# Minibinder variants against Fumarase D

The target is Fumarase D from Enterobacterales.

Target sequence: MDYENNEEEAAMLANAIGIAVVRLIANGVTISRDNLSDELERTRRELGNVIGKAVNRDAAQLVRRGK

Starting binder sequence: MSRRERRRRRRKRYLKKASKIISEIIEEYPSEELKEYLANPENLKKLAEELASNVESPDEQMIFNQMLAIIALYKLGEISYEEMMAKFRRLFSQ

This is the structural model for those sequences.
Amino acid sequence: MDYENNEEEAAMLANAIGIAVVRLIANGVTISRDNLSDELERTRRELGNVIGKAVNRDAAQLVRRGK
Amino acid sequence: MSRRERRRRRRKRYLKKASKIISEIIEEYPSEELKEYLANPENLKKLAEELASNVESPDEQMIFNQMLAIIALYKLGEISYEEMMAKFRRLFSQ
Repeated sequence: MDYENNEEEAAMLANAIGIAVVRLIANGVTISRDNLSDELERTRRELGNVIGKAVNRDAAQLVRRGK
Repeated sequence: MSRRERRRRRRKRYLKKASKIISEIIEEYPSEELKEYLANPENLKKLAEELASNVESPDEQMIFNQMLAIIALYKLGEISYEEMMAKFRRLFSQ
């Protein structure tokens, strides 16, 4: 992670994860690694822009690997 | 007071309130007790609802989302308690 610029990138990843978490809570779905990763992948498919798709893909991979 | 300064002040007010909510939960349920608290979906939902109160703008929405991400990652064991605390400290110093 680049110390100068990665705070913004980390914030984008955290924001994507947070949105997915909120959706799981609102739908009464258990917060698990698989459920969160699946929700992030679903969001990736729904987004119409390249940046948002990449952020949600990266977030899903991070959550799935356990890091 | 300028529009930019009003927005910054509103964001700062939300950060202060959110910081208080997070601090109170952590003080009540330190370390492993917090994981047990969060394992109950009703507790997690209630915490999320409390943090969502007073979200008025996209700036505060981003802060709220980031807090939920930090909480979820700690609940899932993806980050340590110390990492969670560091992430909150960084978030609240903005």

All structures and binding outcomes described here are computed predictions, not measurements.

## Helix 4 and its flanking positions

The first variant, A48G, L68D and K75Q, underperforms the starting sequence severely in silico and cannot be placed reliably on the target. Binder Leu68, in helix 4, normally rests against target Val21 and Val22, where burying a charged aspartate is probably costly. Glycine may also destabilize helix 3, and the swap at 75 replaces a lysine that hydrogen-bonds to the backbone of target Ile31.

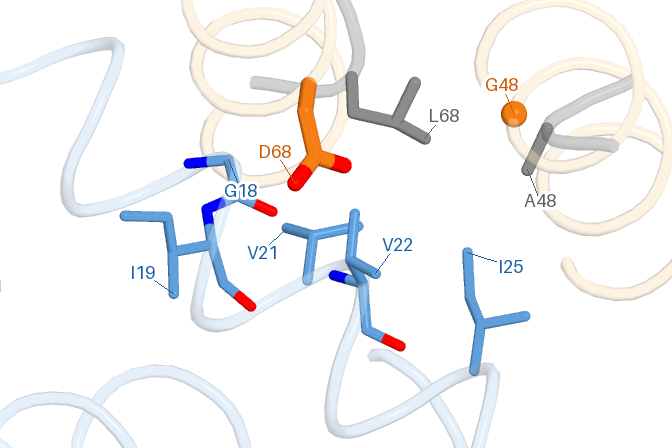
L68D and A48G are overlaid on the parent pose near target Val21, Val22 and Ile25, with old side chains gray, new ones orange and target residues blue. Each close-up shows one of several predicted models, with close polar atoms joined by dashes; only those that persist from model to model count as bonds in the text.

L76D, E78D and Q94F together rank far lower, with no dependable binding mode. Aspartate is a poor chemical substitute for binder Leu76, which lies against target Ile31 and Ser32. In the following loop, shortening Glu78 may strain its salt bridge to target Arg33.

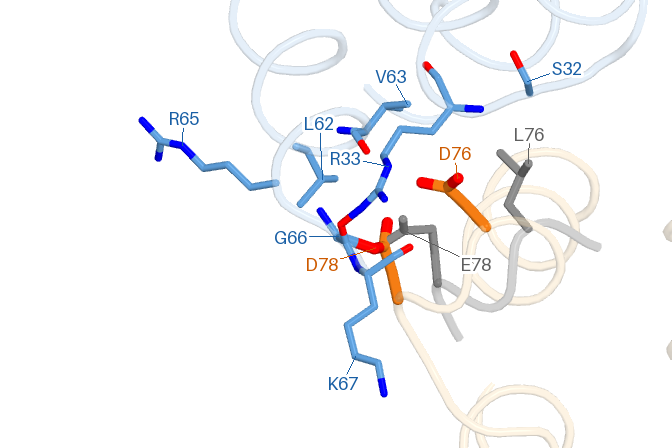
E78D and L76D are shown near target Ser32, Arg33 and Lys67.

The combination of L44I, N65Y and L76M is predicted to be tolerated, but the starting sequence remains the parent. Binder Tyr65 gives up asparagine's hydrogen bond to target Asn15 while reaching Ile19 and Val22. Met76 trades target Ile31 for Arg33, Leu36 and Val63, and binder Ile44 picks up Ile31. Gains and losses may cancel.

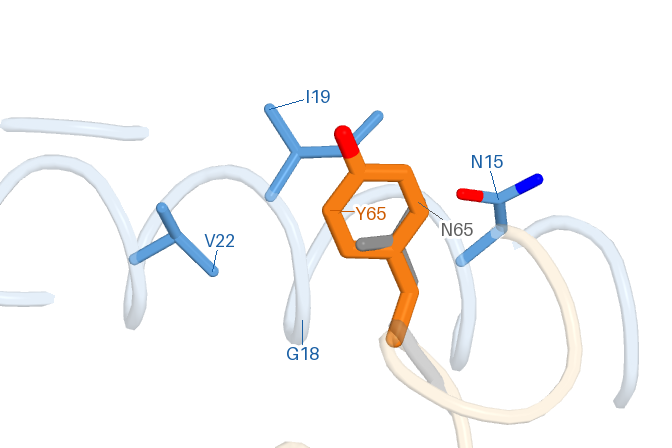
N65Y is shown with target Asn15, Gly18, Ile19 and Val22.

With L76F, R90I and Q94N, the binder is predicted to bind much more weakly. Phe76 extends to target Arg33 and Leu36, but binder Leu44, Met62 and Ala72 lose their hold on target Ile25, Asn15 and Val21, respectively. The ring may displace the binder, although the other swaps, which make no lasting contact, could also contribute.

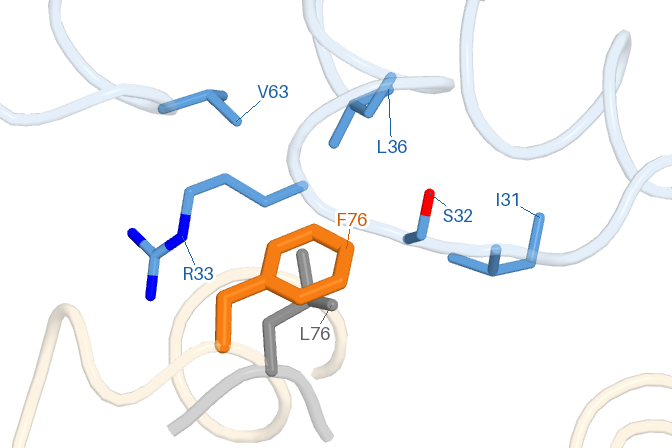
L76F is shown with target Ile31, Ser32, Arg33 and Leu36.

A72I, L76Y and E78G are predicted to be highly damaging, leaving the binder's position uncertain. Binder Ala72 sits against target Val21, where there may be little room for isoleucine. Tyrosine adds bulk one helical turn away, and glycine cannot form the salt bridge to target Arg33.

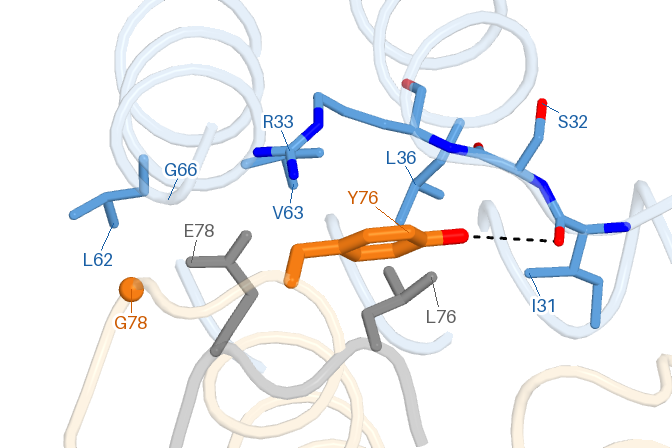
L76Y and E78G are shown near target Ile31, Arg33 and Leu62.

The variant carrying N65L, K75V and L76F also ranks far lower. Binder Leu65 loses the hydrogen bond to target Asn15, and Val75 loses the one to the Ile31 backbone. Phe76 again reaches target Leu36 while binder Met62 and Ala72 disengage, consistent with an aromatic ring disturbing the fit.

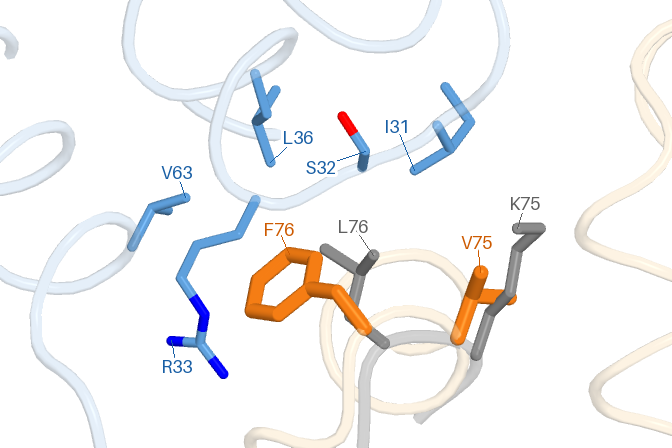
L76F and K75V are shown with target Ile31, Arg33, Leu36 and Val63.

L68N, A69I and L76P underperform heavily in silico, and no reliable complex emerges. Each is a plausible liability in helix 4. Asparagine brings a polar group to target Val21 and Val22, isoleucine may crowd target Ala14 and Ile17, and proline disrupts helical hydrogen bonding.

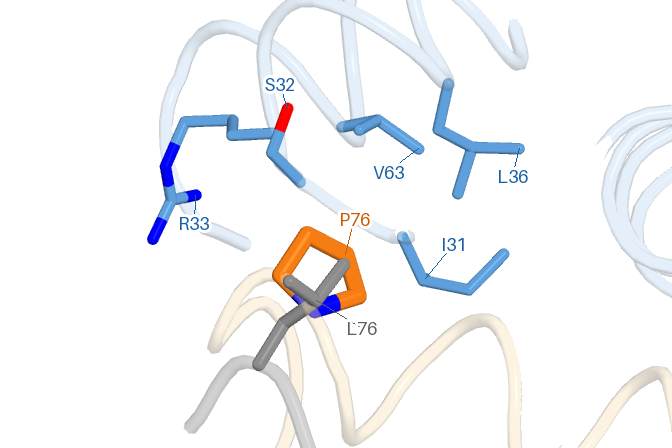
L76P is overlaid on the parent pose near target Ile31, Ser32 and Arg33.

For Q66L, A69V and K75Y, predicted binding is much weaker and the pose is unresolved. In the parent, binder Gln66 and Ala69 flank target Ala14, a close approach that may not admit a branched residue at 69. Tyrosine also replaces the lysine that bonds to the target backbone.

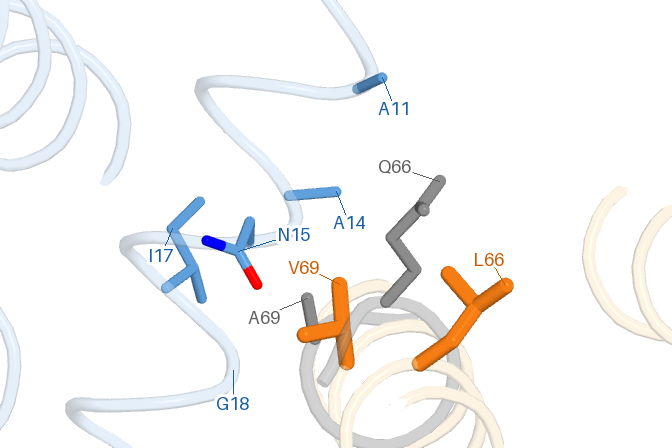
A69V and Q66L are shown near target Ala11, Ala14 and Ile17.

M62F, L68I and L76I outperform the parent sequence in silico, and all three are carried forward. Binder Phe62 adds target Ala11 to its Asn15 contact, Ile68 adds Gly18 to Val21 and Val22, and Ile76 adds Arg33 to Ile31 and Ser32. Binder Leu73 also meets target Ile17. These swaps seem to extend the packing while preserving the polar bonds, though none can be credited alone.

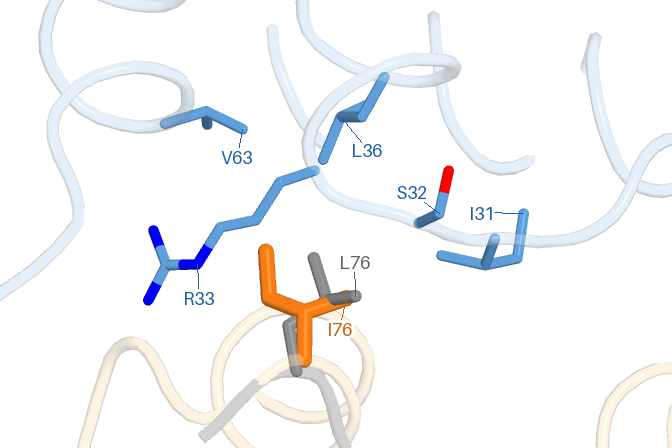
L76I is shown with target Ile31, Ser32 and Arg33.

## Helix 3 and the adjoining face of helix 4

K45Q, A72L and E78D rank far below the new parent sequence, with no trustworthy pose. Glutamine shortens the side chain lying against target Ile25. The other swaps again enlarge position 72 opposite target Val21 and shorten the acidic partner of Arg33, so several causes are possible.

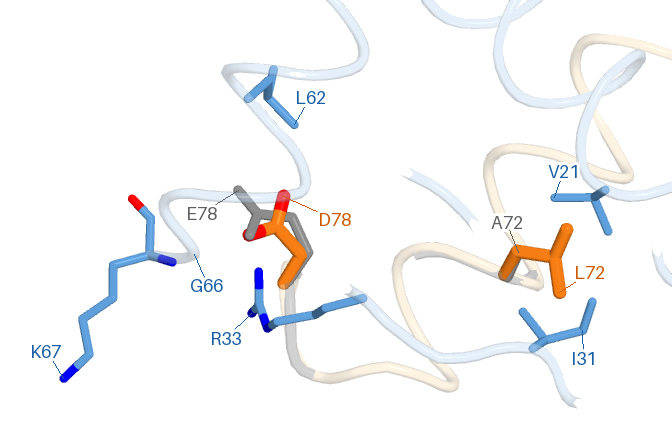
E78D and A72L are overlaid on the parent pose near target Val21, Arg33 and Leu62.

K45F, I68L and A69V are predicted to be severely damaging, and the binding mode is again undefined. Leu68 was compatible with the starting complex, so suspicion falls more on an aromatic ring beside target Ile25 or on valine crowding target Ala14 and Ile17.

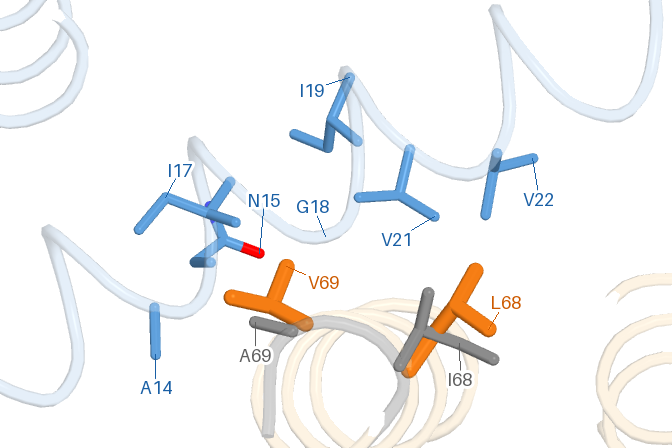
I68L and A69V are overlaid on the parent pose near target Ala14, Ile17, Val21 and Val22.

The variant with I22V, P41L and F64M is predicted to bind more tightly and becomes the parent sequence. Binder Pro41 made no persistent contact, whereas Leu41 extends from helix 3 to target Ile25, Gly28 and Val29. Met64 only grazes target Val22, which Phe64 had covered, and position 22 of the binder stays outside the interface. The new hydrophobic contact is the likeliest explanation, although it is not tested alone.

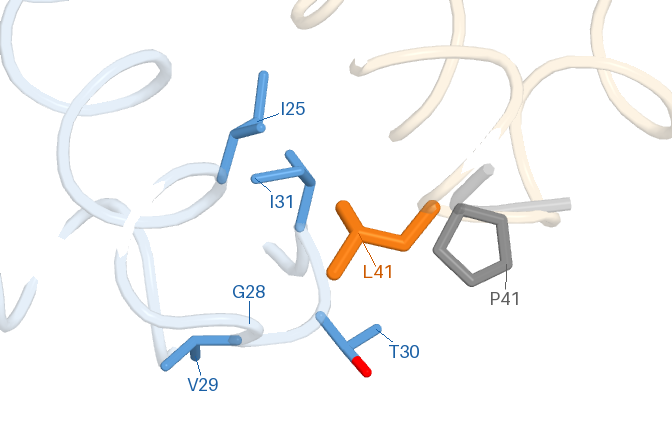
P41L is shown with target Ile25, Gly28 and Val29.

## The Asn15 and Arg33 ends of the interface

N65Y, A72V and I76M rank lower than this parent. Binder Tyr65 again exchanges the hydrogen bond to target Asn15 for wider packing, and Met76 leaves target Ile31 and Ser32. Val72 keeps its contact with target Val21, but binder Ile68 loses target Val22, suggesting a poorer seating of helix 4.

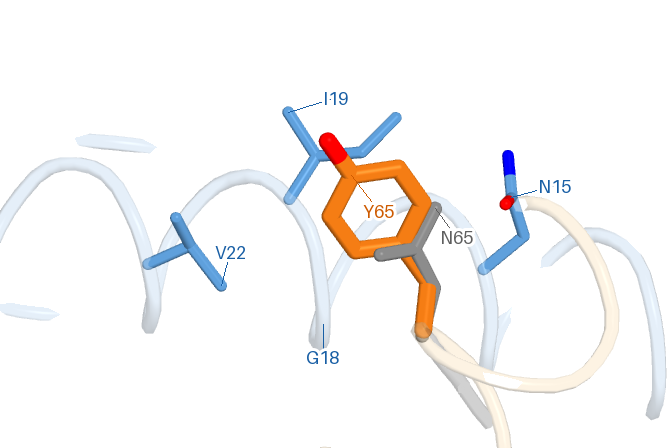
N65Y is shown beside target Asn15, Gly18, Ile19 and Val22.

F62H, M64W and G77Y underperform by a wide margin in silico and yield no credible pose. Histidine makes the contact with target Ala11 and Asn15 more polar. The other swaps put large rings at positions that only brush target Val22 and Arg33, and tyrosine may restrict the binder loop where glycine allowed a turn.

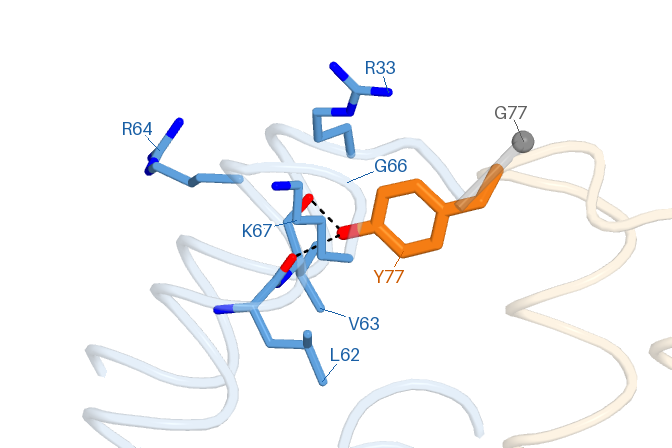
G77Y is shown near target Arg33, Leu62 and Val63.

With K45I, N65A and Q66M, the binder ranks far lower and has no settled placement. Alanine cannot make the side-chain hydrogen bond to target Asn15 or replace it with broad packing. The residues facing target Ile25, Ala11 and Ala14 also lose their polar ends, so the cause is unresolved.

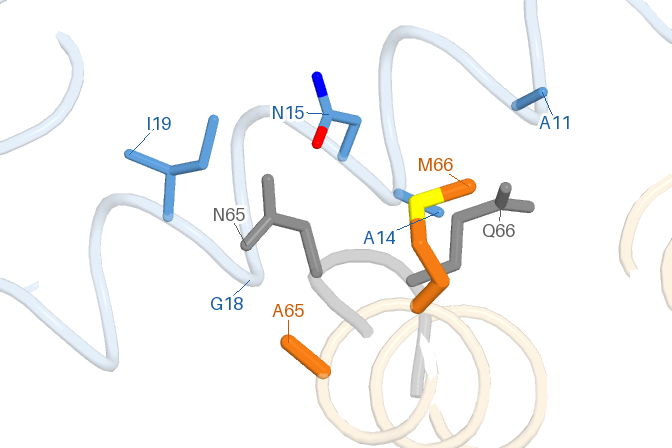
N65A and Q66M are shown near target Ala11, Ala14 and Asn15.

L41W, N65Y and K75Y are predicted to bind more weakly. Binder Trp41 keeps target Ile25 but exchanges Gly28 and Val29 for Thr30. Both tyrosines lie against the target, yet the hydrogen bonds to its Asn15 and Ile31 are gone. The added aromatic surface apparently does not compensate.

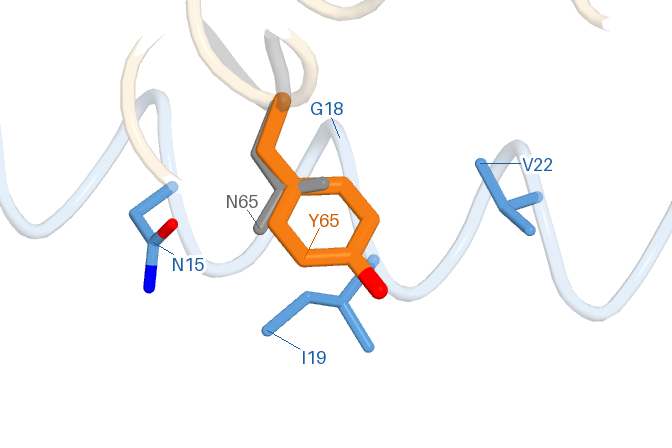
N65Y is shown near target Asn15, Gly18, Ile19 and Val22.

L44T, F62P and E78N are predicted to be tolerated, ranking about level with the parent, which is retained. Binder Thr44 preserves the contacts with target Ile25 and Ile31, while Pro62 only skims Asn15. Asn78 replaces the salt bridge with hydrogen bonds to target Arg33 and the backbone of Leu62 and Val63, which may offset the losses.

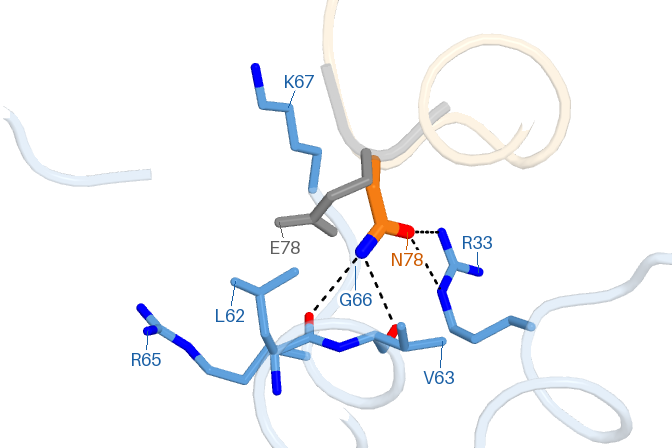
E78N is shown with target Arg33, Leu62, Val63 and Gly66.

## The interface as a whole

The best design carries I22V, P41L, M62F, F64M, L68I and L76I. It outperforms the starting sequence in silico, and its interface is predicted with confidence.

Final binder sequence: MSRRERRRRRRKRYLKKASKIVSEIIEEYPSEELKEYLANLENLKKLAEELASNVESPDEQFIMNQMIAIIALYKIGEISYEEMMAKFRRLFSQ

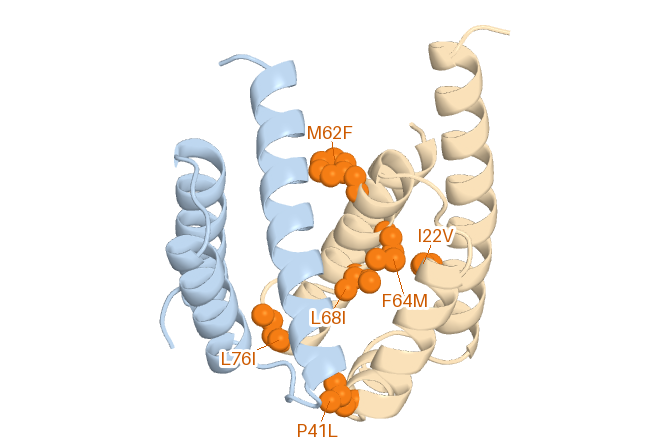
The final complex is shown with the target pale blue, the binder pale orange and the side chains that differ from the start as orange spheres.

The predictions favor medium-sized aliphatic residues at the main packing sites: binder Leu41 against target Ile25 and Val29, Ile68 against Val21 and Val22, and Ile76 against Ile31 through Arg33. Binder Phe62 suits the Ala11 end, although it appears replaceable, and position 44 accepts leucine, isoleucine or threonine. Alanine is favored at binder positions 69 and 72, where helix 4 approaches target Ala14, Ile17 and Val21.

The favored polar contacts are binder Asn65 with target Asn15, Lys75 with the Ile31 backbone, and Glu78 with Arg33, where asparagine is also tolerated. Binder Lys45 and Gln66 are best retained, since every variant replacing either ranks far lower.

The predictions argue against polar residues at 68, enlargement at 69 or 72, aromatic residues, aspartate or proline at 76, and aspartate or glycine at 78. Because every swap is tested alongside others, these preferences are inferences from combinations.